# A nanobody against a winged helix-turn-helix protein

A phenylalanine on a surface loop is the landmark of this site on the target, a winged helix-turn-helix domain-containing protein from Streptosporangiaceae. Every structure and binding outcome described here is computed by a prediction model, not measured.

Target sequence: MVGSQESAPQWRQDRARWKQAYDILRGQLERGEYKTGFPIPSLNQLEQQFPDLARNTIRKAVDRLEREGFVRAEVGVGTFVRPSDEWEPTGD

Starting nanobody (VHH): QLQLVESGGGLVQAGGSLRLSCTASGSADWMGWFRQGPGKEREFVAVINVSSGSLYYVDSVKGRFTISRDNAKNTLYLQMNSLKSEDTAVYYCAALVSGPDYQIYWGKGTRVTVSS

Numbering runs sequentially along each chain and follows no antibody scheme. In the starting complex, binder Trp30, Phe34, Val47, Ala94, Leu96 and Ile104 surround that phenylalanine, target Phe38. Each variant changes binder residues and is compared with the reference, the best design so far, which is initially the starting nanobody.

## 1. W30L/L96I

Binder Trp30 lies against target Phe38, Pro39, Val77 and Phe80, and binder Leu96 shares the first two. The variant is a poorer predicted binder and is set aside. It has no reliable modelled pose. A smaller side chain at 30 or different branching at 96 may loosen the fit around target Phe38.

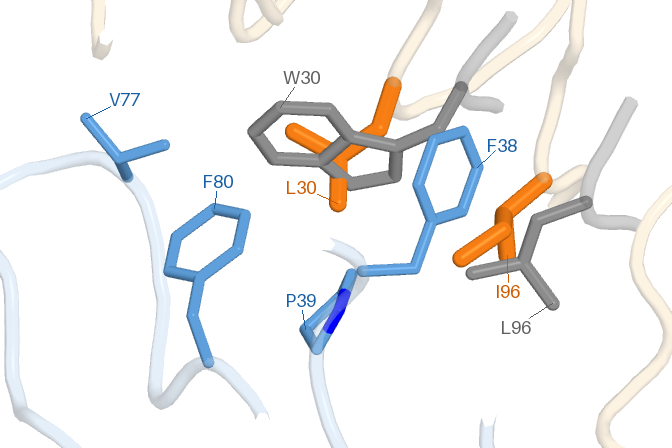
W30L/L96I beside target Phe38, Pro39, Val77 and Phe80, with old side chains in gray, new ones in orange and target residues in blue. Throughout, dashed lines are the polar contacts of just the one model drawn; only those that persist from model to model count as bonds in the text.

## 2. W30V/Y56W

Binder Trp30, with its broad hydrophobic contact, changes along with Tyr56, which touches target Gly37 and Phe80 and hydrogen-bonds to Arg72. Predicted binding is essentially unchanged, so the reference stays. Val30 reaches only target Pro39, while Trp56 rests on target Glu74 and Phe80. The larger ring at 56 may offset the packing lost at 30.

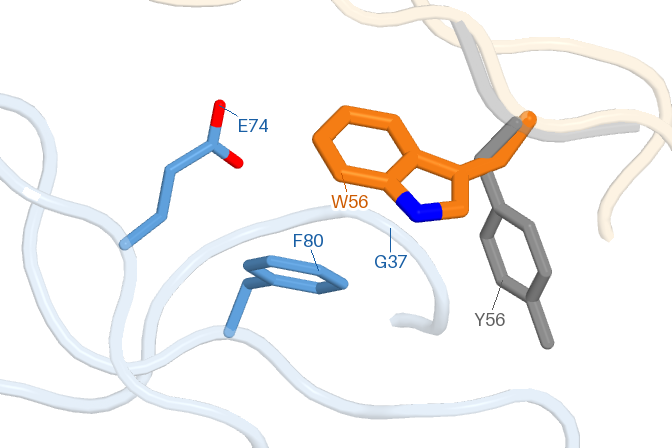
Y56W with target Gly37, Glu74 and Phe80, the old binder laid onto the new pose.

## 3. W30L/S98H/I104F

Binder Trp30 covers the patch around target Pro39, Ser98 grazes target Gln45, and Ile104 meets target Lys35 and Phe38. The combination is predicted to be deleterious and is not kept. The nanobody cannot be placed with confidence. W30L, shared with variant 1, is a plausible cause, though either new ring could also crowd the interface.

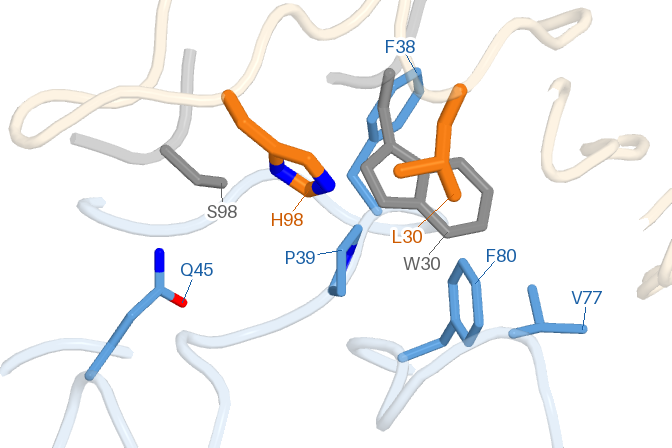
W30L/S98H with target Phe38, Pro39, Gln45, Val77 and Phe80.

## 4. G32F/Y56E/L96Y

In the reference, binder Gly32 just reaches target Phe38, Leu96 sits on target Phe38 and Pro39, and Tyr56 spans target Gly37, Arg72 and Phe80. This set is computed to be unfavorable and is dropped. No dependable pose emerges. Two added rings may compete for room near target Phe38, or glutamate may be a poor partner for Phe80.

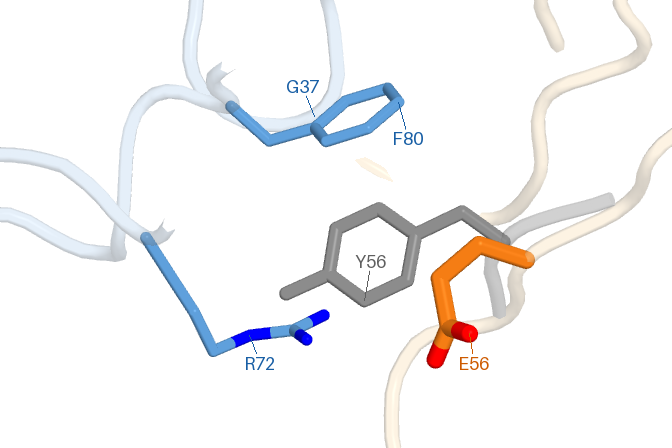
Y56E with target Gly37, Arg72 and Phe80, the variant laid onto the reference pose.

## 5. Y56W/A95I/G99Y

Binder Tyr56 contacts target Gly37, Arg72 and Phe80, whereas Ala95 and Gly99 only brush target Phe38 and Gln45, respectively. The changes are predicted to be neutral, leaving the reference in place. Trp56 retains target Phe80, and Ile95 and Tyr99 remain marginal. The added bulk apparently finds little to touch, and the hydrogen bond to target Arg72 seems dispensable.

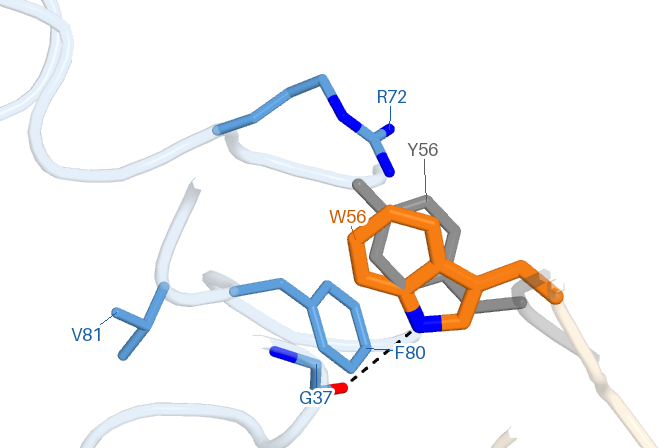
Y56W beside target Gly37, Arg72, Phe80 and Val81.

## 6. V47F/Y102F

Binder Val47 fits against target Gly37 and Phe38. Binder Tyr102 lies along target Tyr34, Ile40 and Pro41 and hydrogen-bonds to the Pro39 backbone. Predicted binding is sharply reduced, and the reference holds. The modelled placement is uncertain, but phenylalanine lacks tyrosine's hydrogen-bonding hydroxyl, and a ring at 47 may be too large. Either could account for the loss.

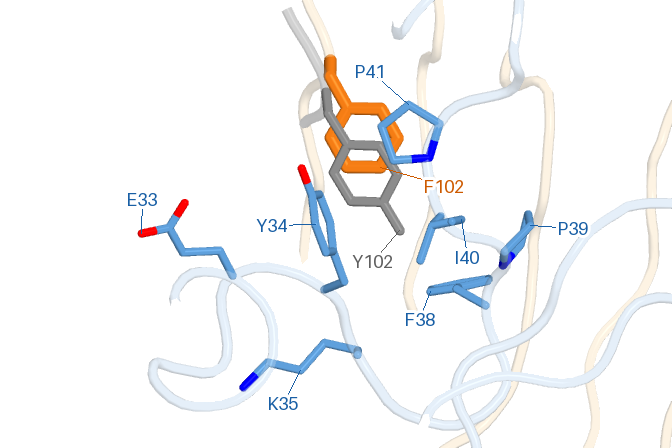
Y102F along the target stretch from Glu33 to Pro41, the variant laid onto the reference pose.

## 7. A94M/Y102I

Binder Ala94 touches target Phe38, and Tyr102 holds the same target loop through packing and its bond to the Pro39 backbone. The result is a far poorer predicted binder, which is discarded. With no trustworthy pose, the explanation is tentative: isoleucine supplies neither ring nor hydroxyl, and methionine may overfill the space that alanine occupies.

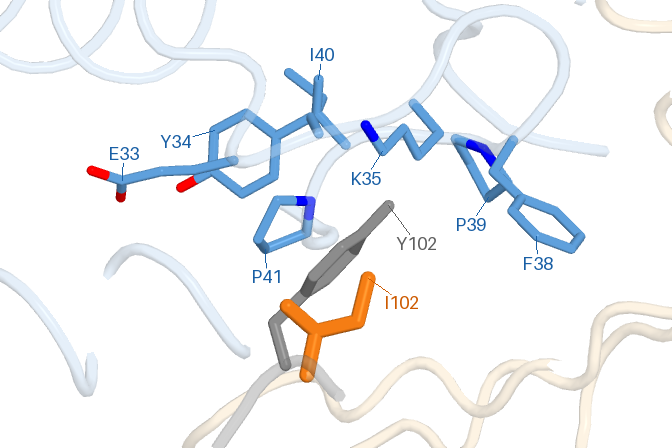
Y102I near target Tyr34, Pro39, Ile40 and Pro41, the variant laid onto the reference pose.

## 8. G32A/S54N

Binder Gly32 has only a glancing contact with target Phe38, and Ser54 leans on target Val77. The pair is predicted to be harmless but offers no clear gain, and is not carried forward. Ala32 now meets target Phe38, Asn54 keeps target Val77 and bonds to the Gly76 backbone, and binder Val47 gains target Phe80. These extra contacts do not explain the flat outcome.

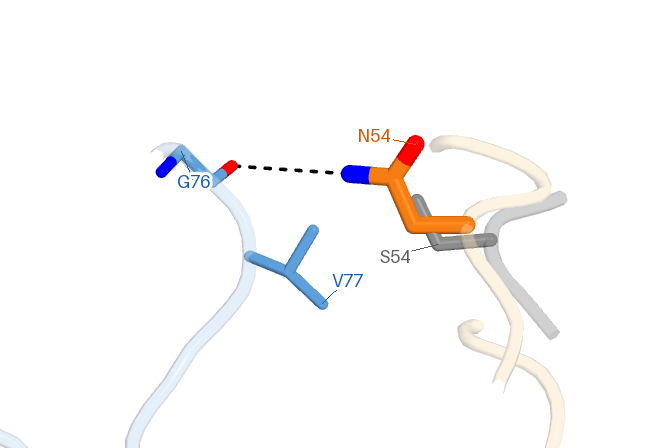
S54N next to target Gly76 and Val77.

## 9. W30F/L96R/I104L

Binder Trp30, Leu96 and Ile104 all border target Phe38, and the first two also cover Pro39. Changing them together is computed to be strongly unfavorable, so the reference stands. No convincing complex is modelled. Burying arginine's charge in a hydrophobic cluster is a likely cost, although its effect cannot be separated from the other two changes.

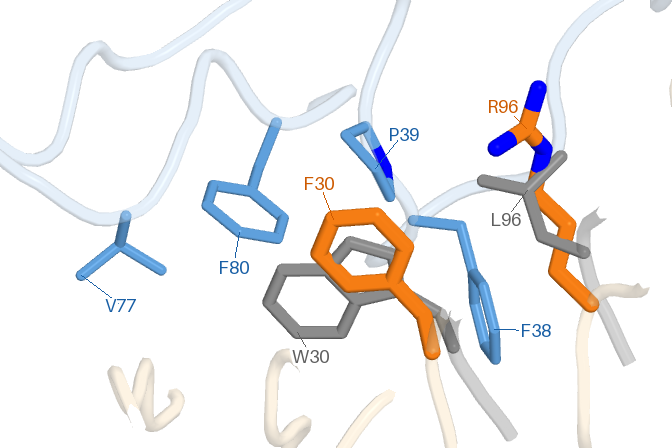
W30F/L96R with target Phe38, Pro39, Val77 and Phe80.

## 10. Y56H/S98I

Binder Tyr56 bonds to target Arg72 and touches Gly37 and Phe80, while Ser98 skims target Gln45. Predicted binding is greatly improved, and this variant becomes the reference. His56 keeps target Phe80 and hydrogen-bonds to Glu74, Ile98 settles against target Gln45, and binder Trp30 loses target Val77. Histidine can donate a hydrogen bond to a carboxylate, and isoleucine offers more packing surface than serine, so either or both may contribute.

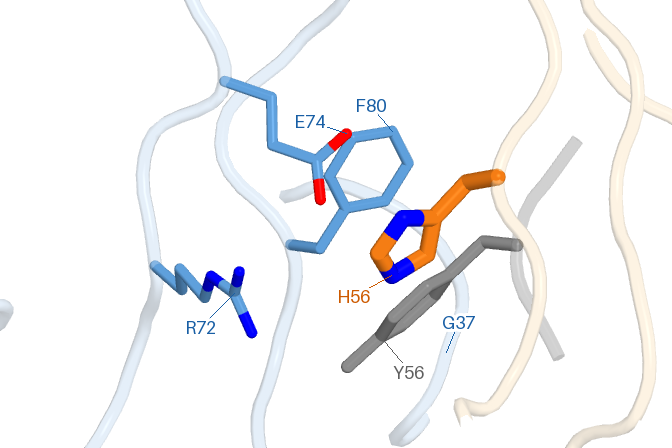
Y56H among target Gly37, Arg72, Glu74 and Phe80.

## 11. H56F/P100D

Binder His56 engages target Glu74 and Phe80, and Pro100 makes faint contact with target Glu6. The pair is predicted to be very harmful and is rejected. Phe56 lies against target Arg72 and Phe80 but cannot hydrogen-bond to Glu74, and Asp100 finds no stable partner. The lost polar contact may matter, as may removing a proline that restrains the binder loop.

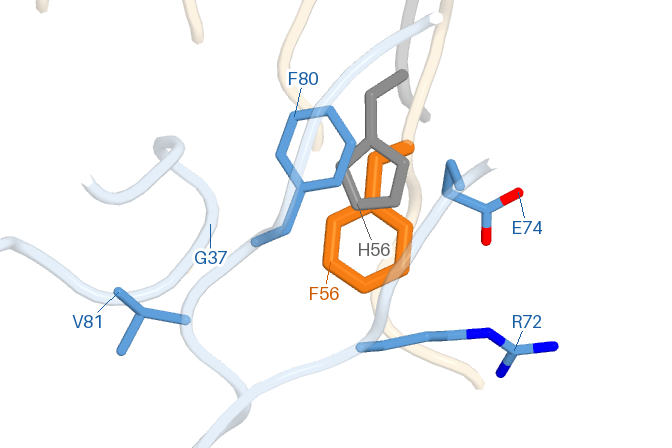
H56F with target Gly37, Arg72, Glu74, Phe80 and Val81.

## 12. L96I/Y102V

Binder Leu96 rests on target Phe38 and Pro39. Binder Tyr102 here touches target Glu33, Tyr34 and Pro41 and still bonds to the Pro39 backbone. Predicted binding is much reduced, and neither change is kept. The pose is unresolved. As in variants 6 and 7, a large loss accompanies removal of Tyr102, suggesting that its ring and hydroxyl matter, though each case includes a second change.

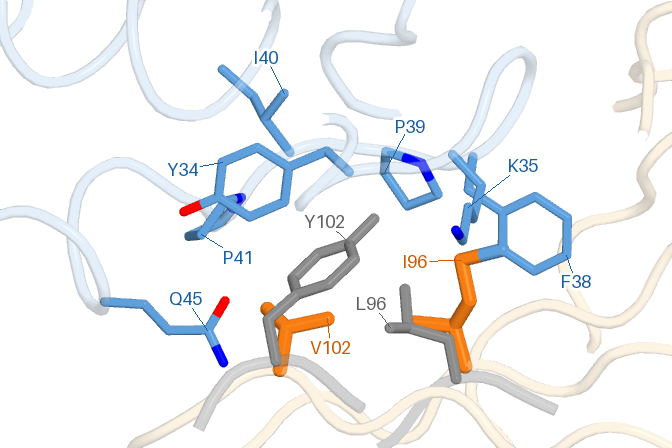
L96I/Y102V near target Tyr34, Phe38, Pro39 and Pro41.

## 13. W30Y/H56Y

Binder Trp30 covers target Phe38, Pro39 and Phe80, and His56 bonds to target Glu74. This variant is a much poorer predicted binder, so the reference remains. Tyr30 preserves that packing and adds a bond to the target Val77 backbone. Tyr56 touches target Gly37 and Phe80 but not Glu74, and binder Ile98 leaves target Gln45. Both contacts gained in variant 10 are gone, which may outweigh the new bond.

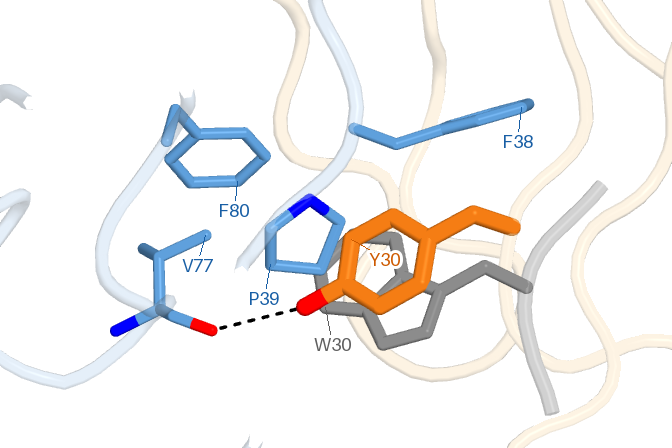
W30Y against target Phe38, Pro39, Val77 and Phe80.

## 14. S54G/H56Y/D101S

Binder Ser54 touches target Val77, His56 contacts target Glu74 and Phe80, and Asp101 has no consistent target partner. The set is predicted to be beneficial and becomes the reference. Gly54 scarcely reaches target Val77, Tyr56 lies on target Glu74 and Phe80, and Ser101 remains unengaged. Binder Trp30 regains target Val77, and Val47 picks up target Phe80.

The hydrogen bond from position 56 is evidently not essential. Glycine may let its neighbors settle closer, or shedding a negative charge may help near the target's glutamates.

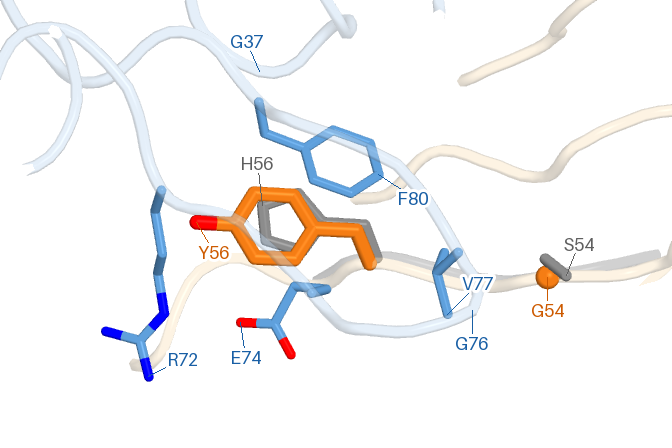
S54G/H56Y with target Glu74, Gly76, Val77 and Phe80.

## 15. G32F/Y56H

Binder Gly32 sits at the fringe of target Phe38, and Tyr56 rests on target Glu74 and Phe80. The pair is computed to be favorable and is adopted as the reference. The pose shifts: Phe32 covers target Phe38 and Pro39, and His56 lies against target Glu74. Binder Trp30 gives up packing with target Phe38, Val77 and Phe80, but it and binder Asn49 now hydrogen-bond to the Val77 backbone. Binder Asp29 bonds to target Gln45.

Phe32 plausibly takes over part of the tryptophan's hydrophobic role. G32F also appears in the unfavorable variant 4, alongside Glu56 and Tyr96, so its value probably depends on its surroundings.

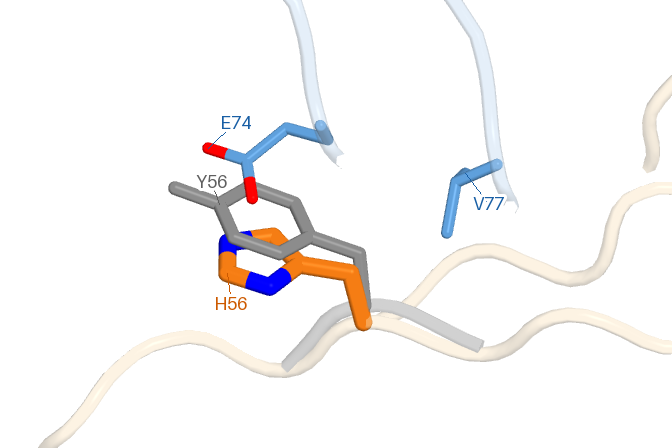
Y56H with target Glu74 and Val77, the old binder laid onto the new pose.

## 16. W30L/F32I

Binder Trp30 touches target Pro39 and bonds to the Val77 backbone, while Phe32 covers target Phe38 and Pro39. Replacing both is predicted to be highly deleterious, and the reference is retained. No reliable arrangement is found. The smaller aliphatic side chains probably cover the target rings less well, and leucine has no equivalent of tryptophan's hydrogen-bonding indole NH.

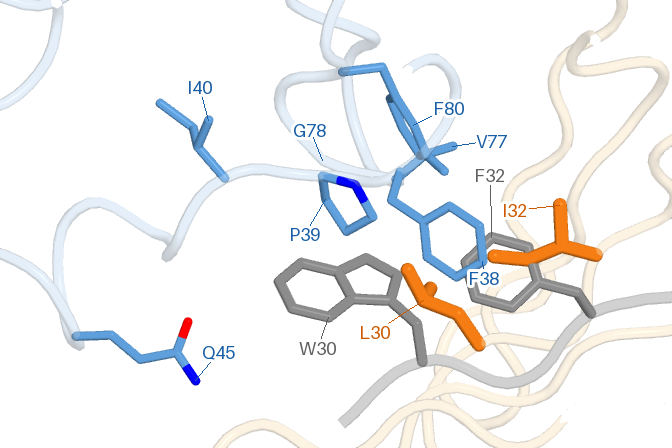
W30L/F32I near target Phe38, Pro39, Val77 and Phe80.

## 17. W30M/I104A

Binder Trp30 links target Pro39 and the Val77 backbone, and Ile104 lies across target Lys35 and Phe38. Predicted binding is greatly reduced, so the changes are dropped. Met30 touches target Pro39, Val77 and Phe80 without the hydrogen bond, and Ala104 keeps only target Phe38. Binder Val47 and Leu96 gain packing, but Ile98 loses target Pro41, and the bonds from Asp29 to target Gln45 and from Tyr102 to the target Lys35 backbone disappear. The new packing seems unable to make up for these losses.

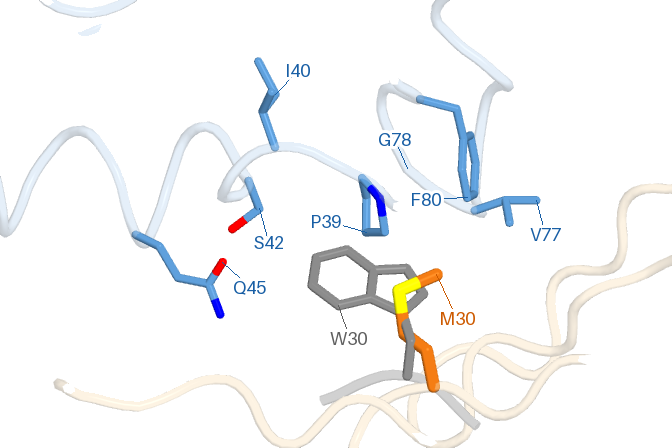
W30M near target Pro39, Gln45, Val77 and Phe80.

## 18. W30M/N49T/H56Y

Binder Trp30 and Asn49 both bond to the target Val77 backbone, and His56 touches target Glu74. The combination is computed to be very unfavorable and is not adopted. In a shifted pose, Met30 meets target Pro39 and Phe80, Thr49 hardly reaches target Val77, and Tyr56 bonds to target Glu74 and touches Val77. Despite added packing elsewhere, both bonds to Val77 are lost, as are those from binder Asp29 to target Gln45 and from Ser52 to the target Gly76 backbone. Disruption of this network is the likely cost.

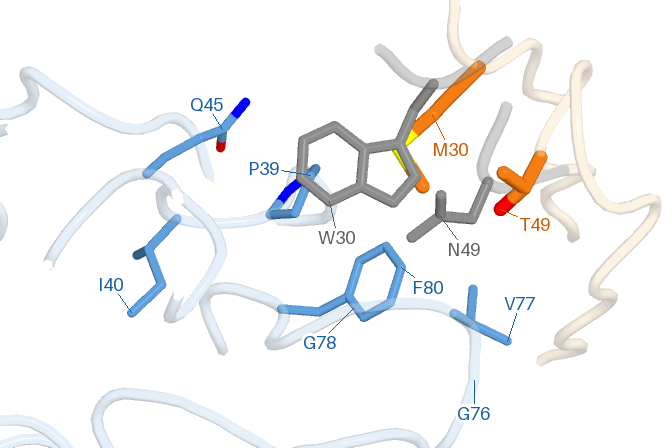
W30M/N49T near target Pro39, Gln45, Gly76, Val77 and Phe80.

## What this target wants from a binder

The best design is variant 15, a far better predicted binder than the start, with a confidently modelled interface. It carries G32F/S54G/Y56H/S98I/D101S.

Final sequence: QLQLVESGGGLVQAGGSLRLSCTASGSADWMFWFRQGPGKEREFVAVINVSSGGLHYVDSVKGRFTISRDNAKNTLYLQMNSLKSEDTAVYYCAALVIGPSYQIYWGKGTRVTVSS

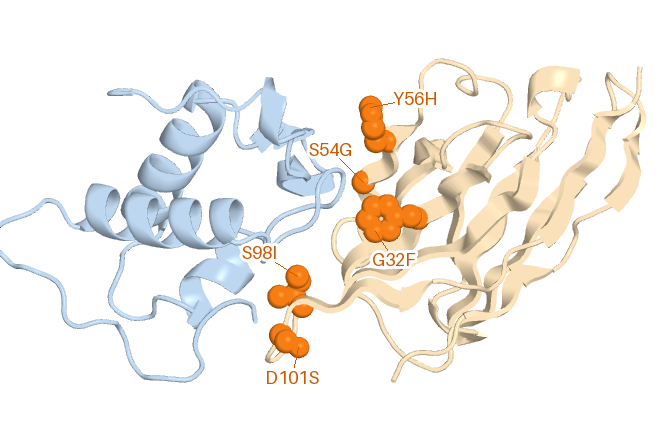
The whole final complex, with the target in pale blue, the binder in pale orange and side chains that differ from the start as orange spheres.

The predictions favor a hydrophobic, largely aromatic enclosure for the target's Phe38 loop. Binder Phe32, Phe34, Ile104 and Trp106 surround target Phe38, while binder Trp30, Phe32 and Leu96 cover target Pro39. Tyrosine suits binder position 102, where it lies against target Tyr34 and Lys35 and bonds to the Lys35 and Pro39 backbones.

Around this core, the predictions favor hydrogen-bonding partners: binder Trp30 and Asn49 for the target Val77 backbone, Ser52 for the target Gly76 backbone, and Asp29 for target Gln45. Binder Ile98 adds nonpolar contact with target Pro41 and Gln45. At binder position 56, histidine and tyrosine each appear in improved variants, always in contact with target Glu74, although that contact alone does not ensure a gain.

The changes to avoid, on these predictions, are replacing binder Tyr102, Leu96 or Ile104, putting charge beside target Phe38 or Phe80, and removing binder Trp30 once it bonds to the target backbone. Every variant combines changes, so these preferences are inferred from patterns and none is established for a single residue.